The target was a glutaredoxin-like protein from the Candida/Lodderomyces clade.

Target sequence: MSLIRQFSRHLYASSCVRGPAAFSLTFFTKDNCKLCSDAKMVLEKSLKSPTLKNANFIIKNVDIQALENREWFDKYCYDVPVLHIEKPGAKLKKFMHYLHEDDIIRELRSEQ

Starting binder, the first template: NVKEIEKILPARLYNFRNMLAQLSSREAYERNFKKFMRHVKKELKEAGSPKDEKRLYKKVKKEAEKLLEKFLSQ

This is the structural model for those sequences.
Amino acid sequence: MSLIRQFSRHLYASSCVRGPAAFSLTFFTKDNCKLCSDAKMVLEKSLKSPTLKNANFIIKNVDIQALENREWFDKYCYDVPVLHIEKPGAKLKKFMHYLHEDDIIRELRSEQ
Amino acid sequence: NVKEIEKILPARLYNFRNMLAQLSSREAYERNFKKFMRHVKKELKEAGSPKDEKRLYKKVKKEAEKLLEKFLSQ
């Protein structure tokens, strides 16, 4: 017996990433921060590098001044910009303050 | 590594100045100075070089005090 009206299913297409697990990149930033905007440009340029073929990246931006991010504000308020790179099975890699394209690309090319 | 910490000191001081610029009272300036110096001390201790820790802490403190004084004198 079906009873309850059939619920609408959301039509979100889930994209499956085939192959290796995705690397997670989290960029911690705030408004009115010249160092932060400069670093974001470096990160964006690094991610466009042709040497990063077939890379599976998940990229998140975290505004440390947002109300839901108070823990990150307390941790990084004197440190932004901060970039976390998380690879399956590896220790967290952290870059802070001044980002360098070569360092980012080298880390993203490394398996572990 | 002490060399890496020394390279980032300008960014640390920039962030400290940026924080002070958003404050408006002597009490807030002084509280933030103390918080900043605790943050620096913790980072230097983790670098594991007691001799360089003392030198760099004094250097950062001197620069942070100059910034603090500018905001206190407004």

All structures and binding effects were computed rather than measured, and may be mistaken.

## Trial 1: Positions 8 and 36

With binder isoleucine 8 mutated to valine and phenylalanine 36 to arginine, predicted binding appeared greatly diminished. The original residues had rested against target His97 and Tyr78, respectively, and the variant could not be placed reliably. A charge replacing the aromatic ring may have disrupted packing, although neither mutation was tested alone.

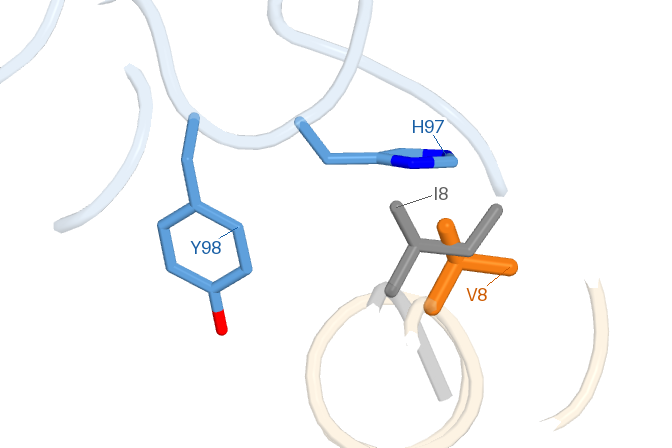
Isoleucine 8 to valine near target His97 and Tyr98, with the old side chain gray, the new one orange and target residues blue. Dashes in these pictures mark polar contacts in a single prediction; the text goes by what most predictions agree on, which may be fewer bonds.

## Trial 2: Positions 14 and 16

Mutating tyrosine 14 to glutamine and phenylalanine 16 to serine was predicted to weaken binding severely. Binder Tyr14 had hydrogen-bonded to the backbone of target Lys34 and lain against Leu35, while binder Phe16 grazed target Tyr78. No dependable complex emerged, perhaps because aromatic surface was lost.

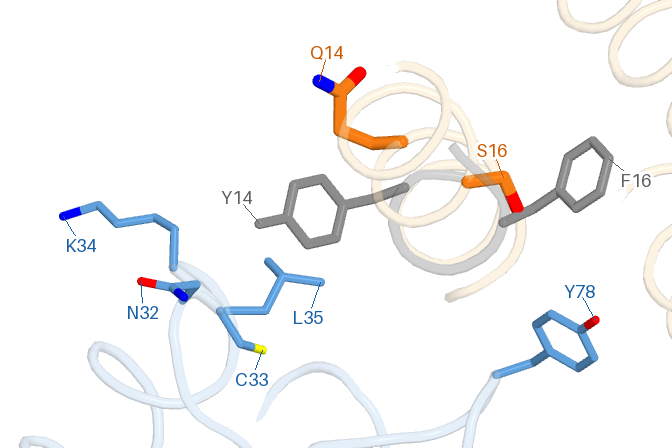
Tyrosine 14 to glutamine and phenylalanine 16 to serine, overlaid on the template pose near target Lys34, Leu35 and Tyr78.

## Trial 3: Positions 12 and 39

For the variant changing arginine 12 to serine and histidine 39 to arginine, expected binding was weaker than the template's. Both original residues had engaged target Asp79, through a salt bridge and a hydrogen bond respectively. The new arrangement was uncertain, but replacing both partners of that carboxylate was plausibly costly.

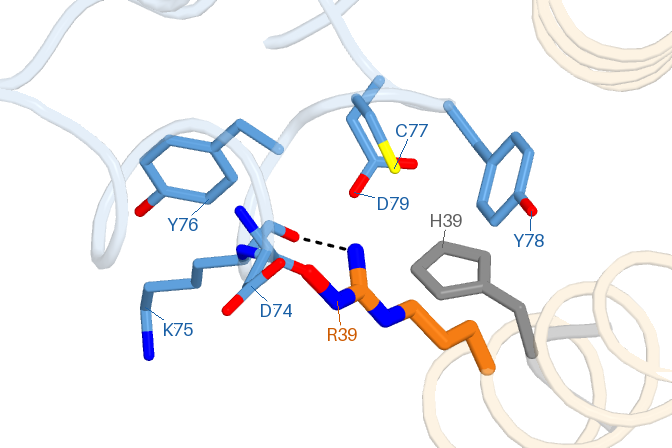
Histidine 39 to arginine near target Tyr78 and Asp79.

## Trial 4: Positions 15 and 32

With asparagine 15 mutated to glutamate and asparagine 32 to leucine, modelled binding appeared sharply reduced. Binder Asn15 had hydrogen-bonded to the target backbone at Tyr78 and Val80, and binder Asn32 to target Tyr78. Neither replacement side chain normally donates hydrogen bonds, which might explain why no clear binding mode was found.

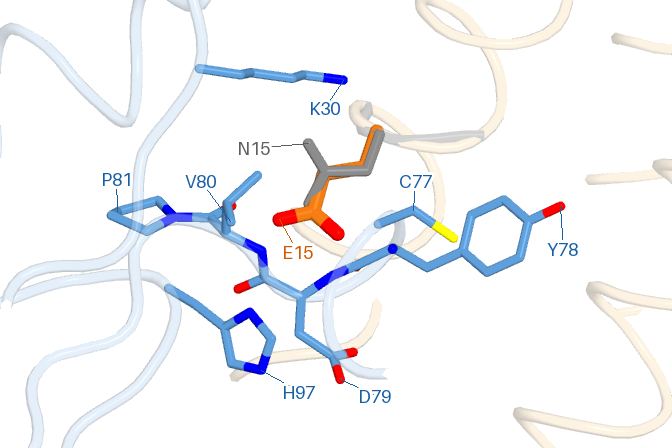
Asparagine 15 to glutamate, overlaid on the template pose near target Tyr78 and Val80.

## Trial 5: Positions 11 and 12

The screen predicted much weaker binding on mutating alanine 11 to leucine and arginine 12 to glutamate. Binder Ala11 had nestled against target His97 and Tyr98, and binder Arg12 had paired with target Asp79. Crowding and charge repulsion were both possible, though the variant's placement remained unresolved.

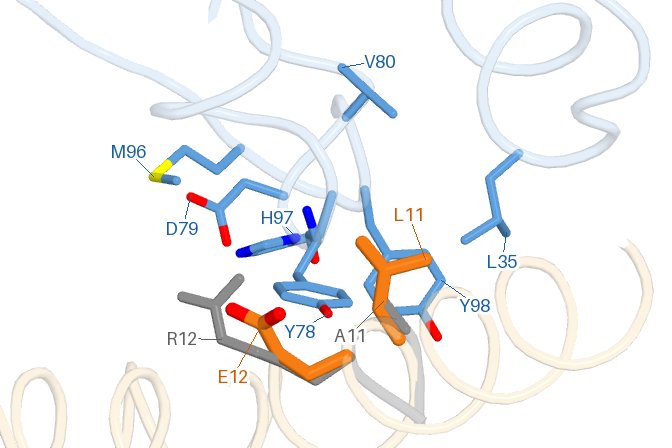
Alanine 11 to leucine and arginine 12 to glutamate, overlaid on the template pose near target Asp79, His97 and Tyr98.

## Trial 6: Positions 11 and 14

The variant changing alanine 11 to glutamate and tyrosine 14 to phenylalanine was expected to bind far more weakly than the template. It yielded no trustworthy complex. Glutamate may have fitted poorly against target His97 and Tyr98, while phenylalanine lacked the hydroxyl for bonding to the backbone of target Lys34.

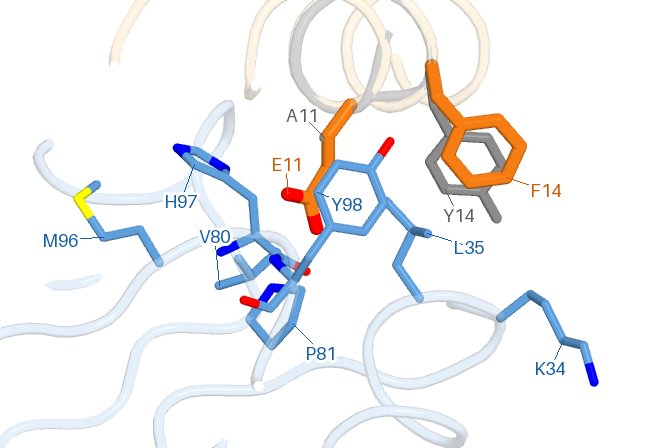
Alanine 11 to glutamate and tyrosine 14 to phenylalanine, overlaid on the template pose near target Lys34, His97 and Tyr98.

## Trial 7: Positions 10 and 11

With proline 10 mutated to arginine and alanine 11 to serine, predicted binding appeared essentially unaffected. Binder Pro10 had skimmed target Tyr98, whereas arginine found no lasting partner. Serine stayed against target His97 and Tyr98, hydrogen-bonding to the former instead of the latter. Elsewhere, binder Lys7 and Phe16 gained packing while Asn18 and His39 lost hydrogen bonds. These changes may have cancelled out, and the template was retained.

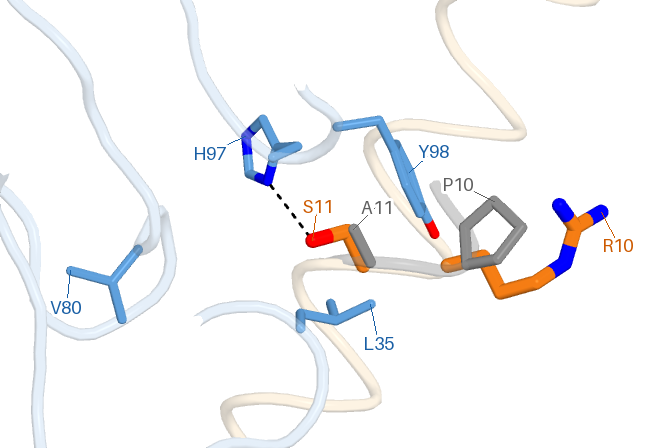
Alanine 11 to serine and proline 10 to arginine near target His97 and Tyr98.

## Trial 8: Positions 22 and 32

Mutating glutamine 22 to methionine and asparagine 32 to aspartate was predicted to weaken binding greatly. Binder Gln22 had only brushed target Gln65, while binder Asn32 had hydrogen-bonded to target Tyr78. Without a credible model of the new complex, the cause remained unclear.

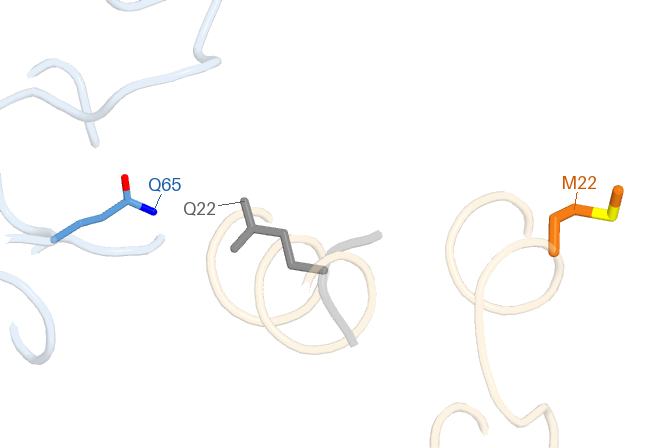
Glutamine 22 to methionine, overlaid on the template pose near target Gln65.

## Trial 9: Positions 5 and 7

For the variant changing isoleucine 5 to leucine and lysine 7 to arginine, expected binding was far stronger than the template's. Position 5 had no persistent target contact before or after. Arginine, like lysine, grazed target Tyr98, and also just reached His100, while binder Asn18 lost its hydrogen bond to target Lys30. These contacts did not explain the gain. The variant became the template.

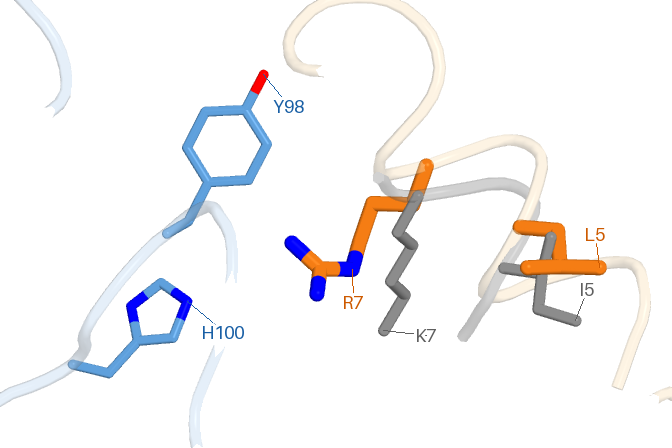
Lysine 7 to arginine and isoleucine 5 to leucine, shown with target Tyr98 and His100.

## Trial 10: Positions 8 and 53

With isoleucine 8 mutated to serine and glutamate 53 to arginine, modelled binding appeared enhanced. Serine preserved the packing against target His97, while position 53, in the binder's third helix, still lacked a stable target contact. The benefit may have been indirect, since binder Asn15 gained a hydrogen bond to target Lys30 and binder Phe16 settled against target Tyr78. Both mutations were carried forward.

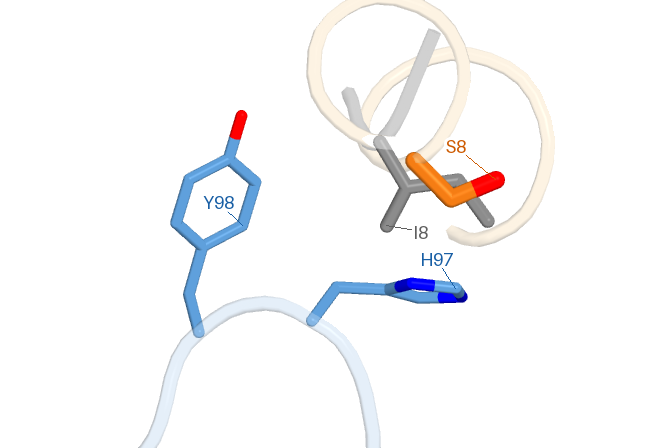
Isoleucine 8 to serine near target His97 and Tyr98.

## Trial 11: Positions 7 and 36

In the screen, mutating arginine 7 to valine and phenylalanine 36 to isoleucine was predicted to weaken binding. Position 7 still brushed target Tyr98 and position 36 still lay against target Tyr78, so the contacts offered no clear explanation.

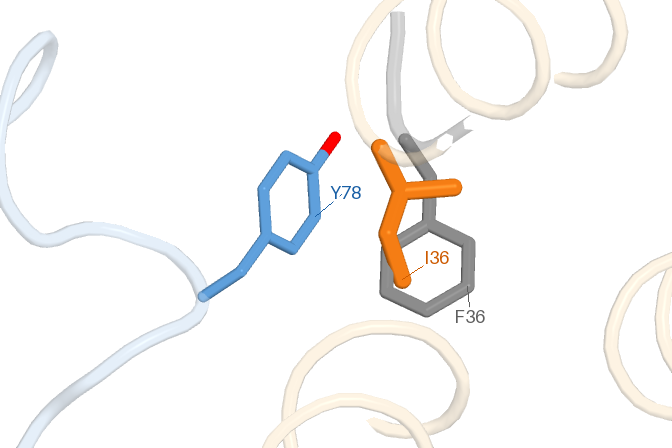
Phenylalanine 36 to isoleucine beside target Tyr78.

## Trial 12: Positions 12 and 36

The variant changing arginine 12 to glutamine and phenylalanine 36 to isoleucine was expected to bind on par with the template, which was kept. Glutamine replaced the salt bridge to target Asp79 with a hydrogen bond and lost contact with His97, while isoleucine maintained packing against target Tyr78. This tolerance suggested that the preceding setback owed more to losing binder Arg7.

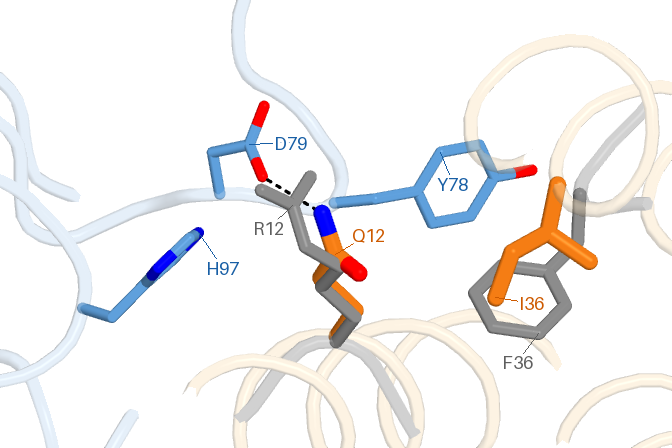
Arginine 12 to glutamine and phenylalanine 36 to isoleucine near target Tyr78, Asp79 and His97.

## Trial 13: Positions 12 and 15

With arginine 12 mutated to lysine and asparagine 15 to aspartate, predicted binding appeared greatly diminished. The binder could not be positioned with confidence. Lysine preserved the charge that had paired with target Asp79, so the likelier cause was replacing the amide bonded to target Lys30, Tyr78 and Val80 with a carboxylate.

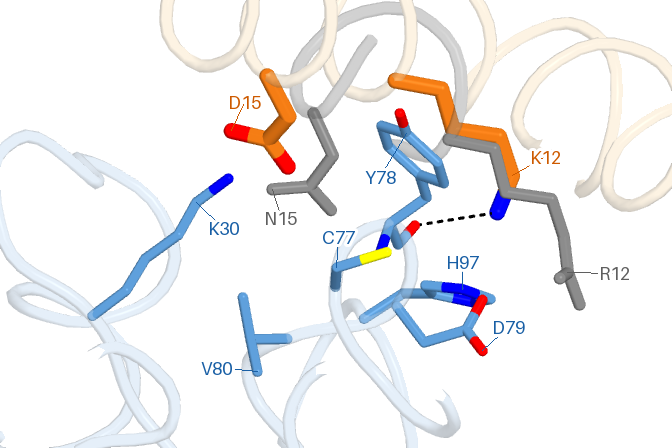
Asparagine 15 to aspartate and arginine 12 to lysine near target Lys30, Tyr78, Asp79 and Val80.

## Trial 14: Positions 18 and 32

Mutating asparagine 18 to glutamine and asparagine 32 to aspartate was predicted to strengthen binding. Binder Asn18 had scarcely reached target Lys30 and target Asn32; glutamine, one methylene longer, hydrogen-bonded to the former and to the latter's backbone. Binder Asp32 kept one of its position's hydrogen bonds to target Tyr78, although the backbone bond disappeared, as did the bond from binder Arg12 to target His97. Glutamine's reach plausibly outweighed these losses, though its effect was not isolated. Both mutations entered the template.

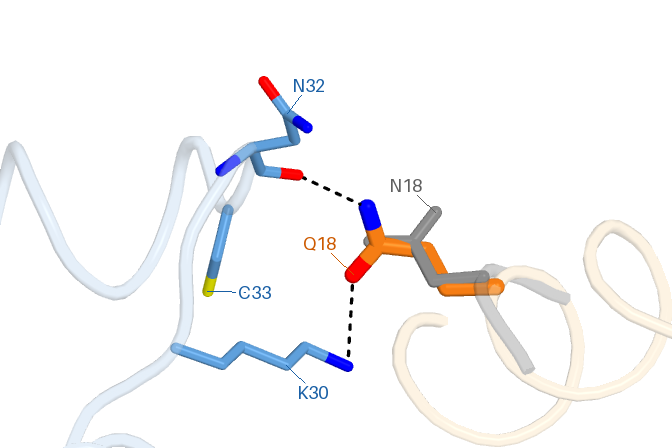
Asparagine 18 to glutamine near target Lys30 and Asn32.

## Trial 15: Positions 10 and 12

For the variant changing proline 10 to aspartate and arginine 12 to methionine, expected binding was far weaker than the template's. Aspartate lost proline's light contact with target Tyr98, and methionine lay against target Tyr78 instead of pairing with Asp79. Binder Ser8 and Ala11 released target His97 and Tyr98, respectively, while binder Tyr57 and Lys61 joined the interface, suggesting that the binder had shifted.

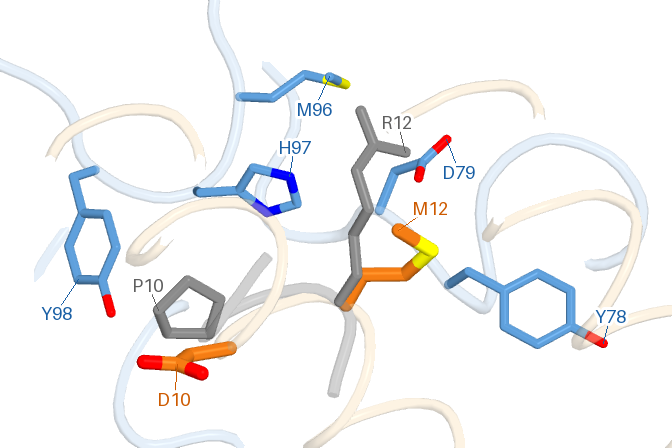
Arginine 12 to methionine and proline 10 to aspartate, shown with target Tyr78, Asp79 and Tyr98.

## Trial 16: Positions 19 and 36

With methionine 19 mutated to alanine and phenylalanine 36 to tryptophan, modelled binding appeared sharply reduced. Methionine had covered target Phe73, Cys77 and Tyr78, whereas alanine only grazed Tyr78. Tryptophan still met that tyrosine, so lost hydrophobic packing at position 19 seemed the likelier cause, though the larger ring could have contributed.

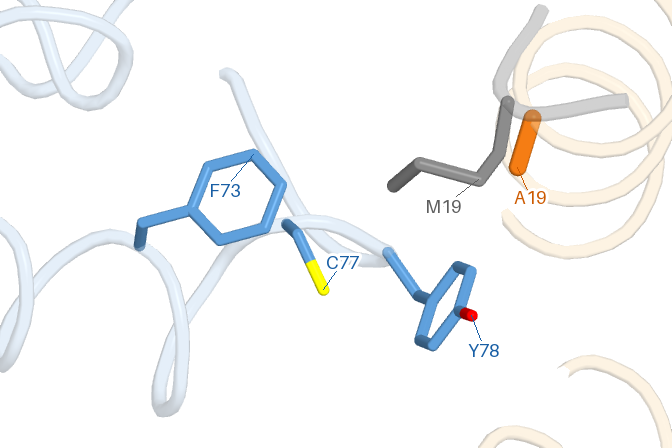
Methionine 19 to alanine near target Phe73, Cys77 and Tyr78.

## The resulting design and the target's preferences

The best design arose in trial 14 and was predicted to bind far better than the start. It carried isoleucine 5 to leucine, lysine 7 to arginine, isoleucine 8 to serine, asparagine 18 to glutamine, asparagine 32 to aspartate and glutamate 53 to arginine.

Final sequence: NVKELERSLPARLYNFRQMLAQLSSREAYERDFKKFMRHVKKELKEAGSPKDRKRLYKKVKKEAEKLLEKFLSQ

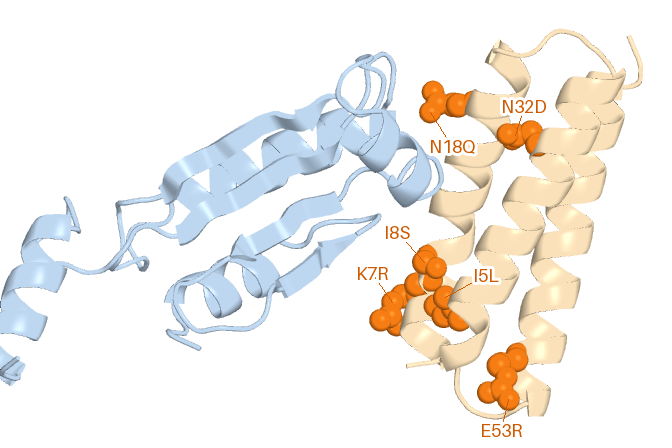
The final complex, with the target pale blue, the binder pale orange and side chains differing from the start as orange spheres.

Because mutations came in pairs, individual preferences remained inferences. On the binder's first helix, the predictions favored a small residue at position 11 against target His97 and Tyr98, and arginine or glutamine at 12 for target Asp79. They also favored tyrosine at 14 and asparagine at 15 to bond with the target backbone, glutamine at 18 to reach target Lys30, and methionine at 19 to cover target Phe73, Cys77 and Tyr78. Binder Leu5, Arg7, Ser8 and Arg53 accompanied gains for less evident reasons.

On the second helix, the favored designs surrounded target Tyr78 with a hydrogen-bonding residue at 32, lysine at 35, a hydrophobic residue at 36 and histidine at 39, which also bonded to target Asp79. The predictions disfavored variants with bulk at 11, an acidic or nonpolar residue at 12, loss of the tyrosine at 14, a carboxylate at 15, a truncated side chain at 19 or a positive charge at 36.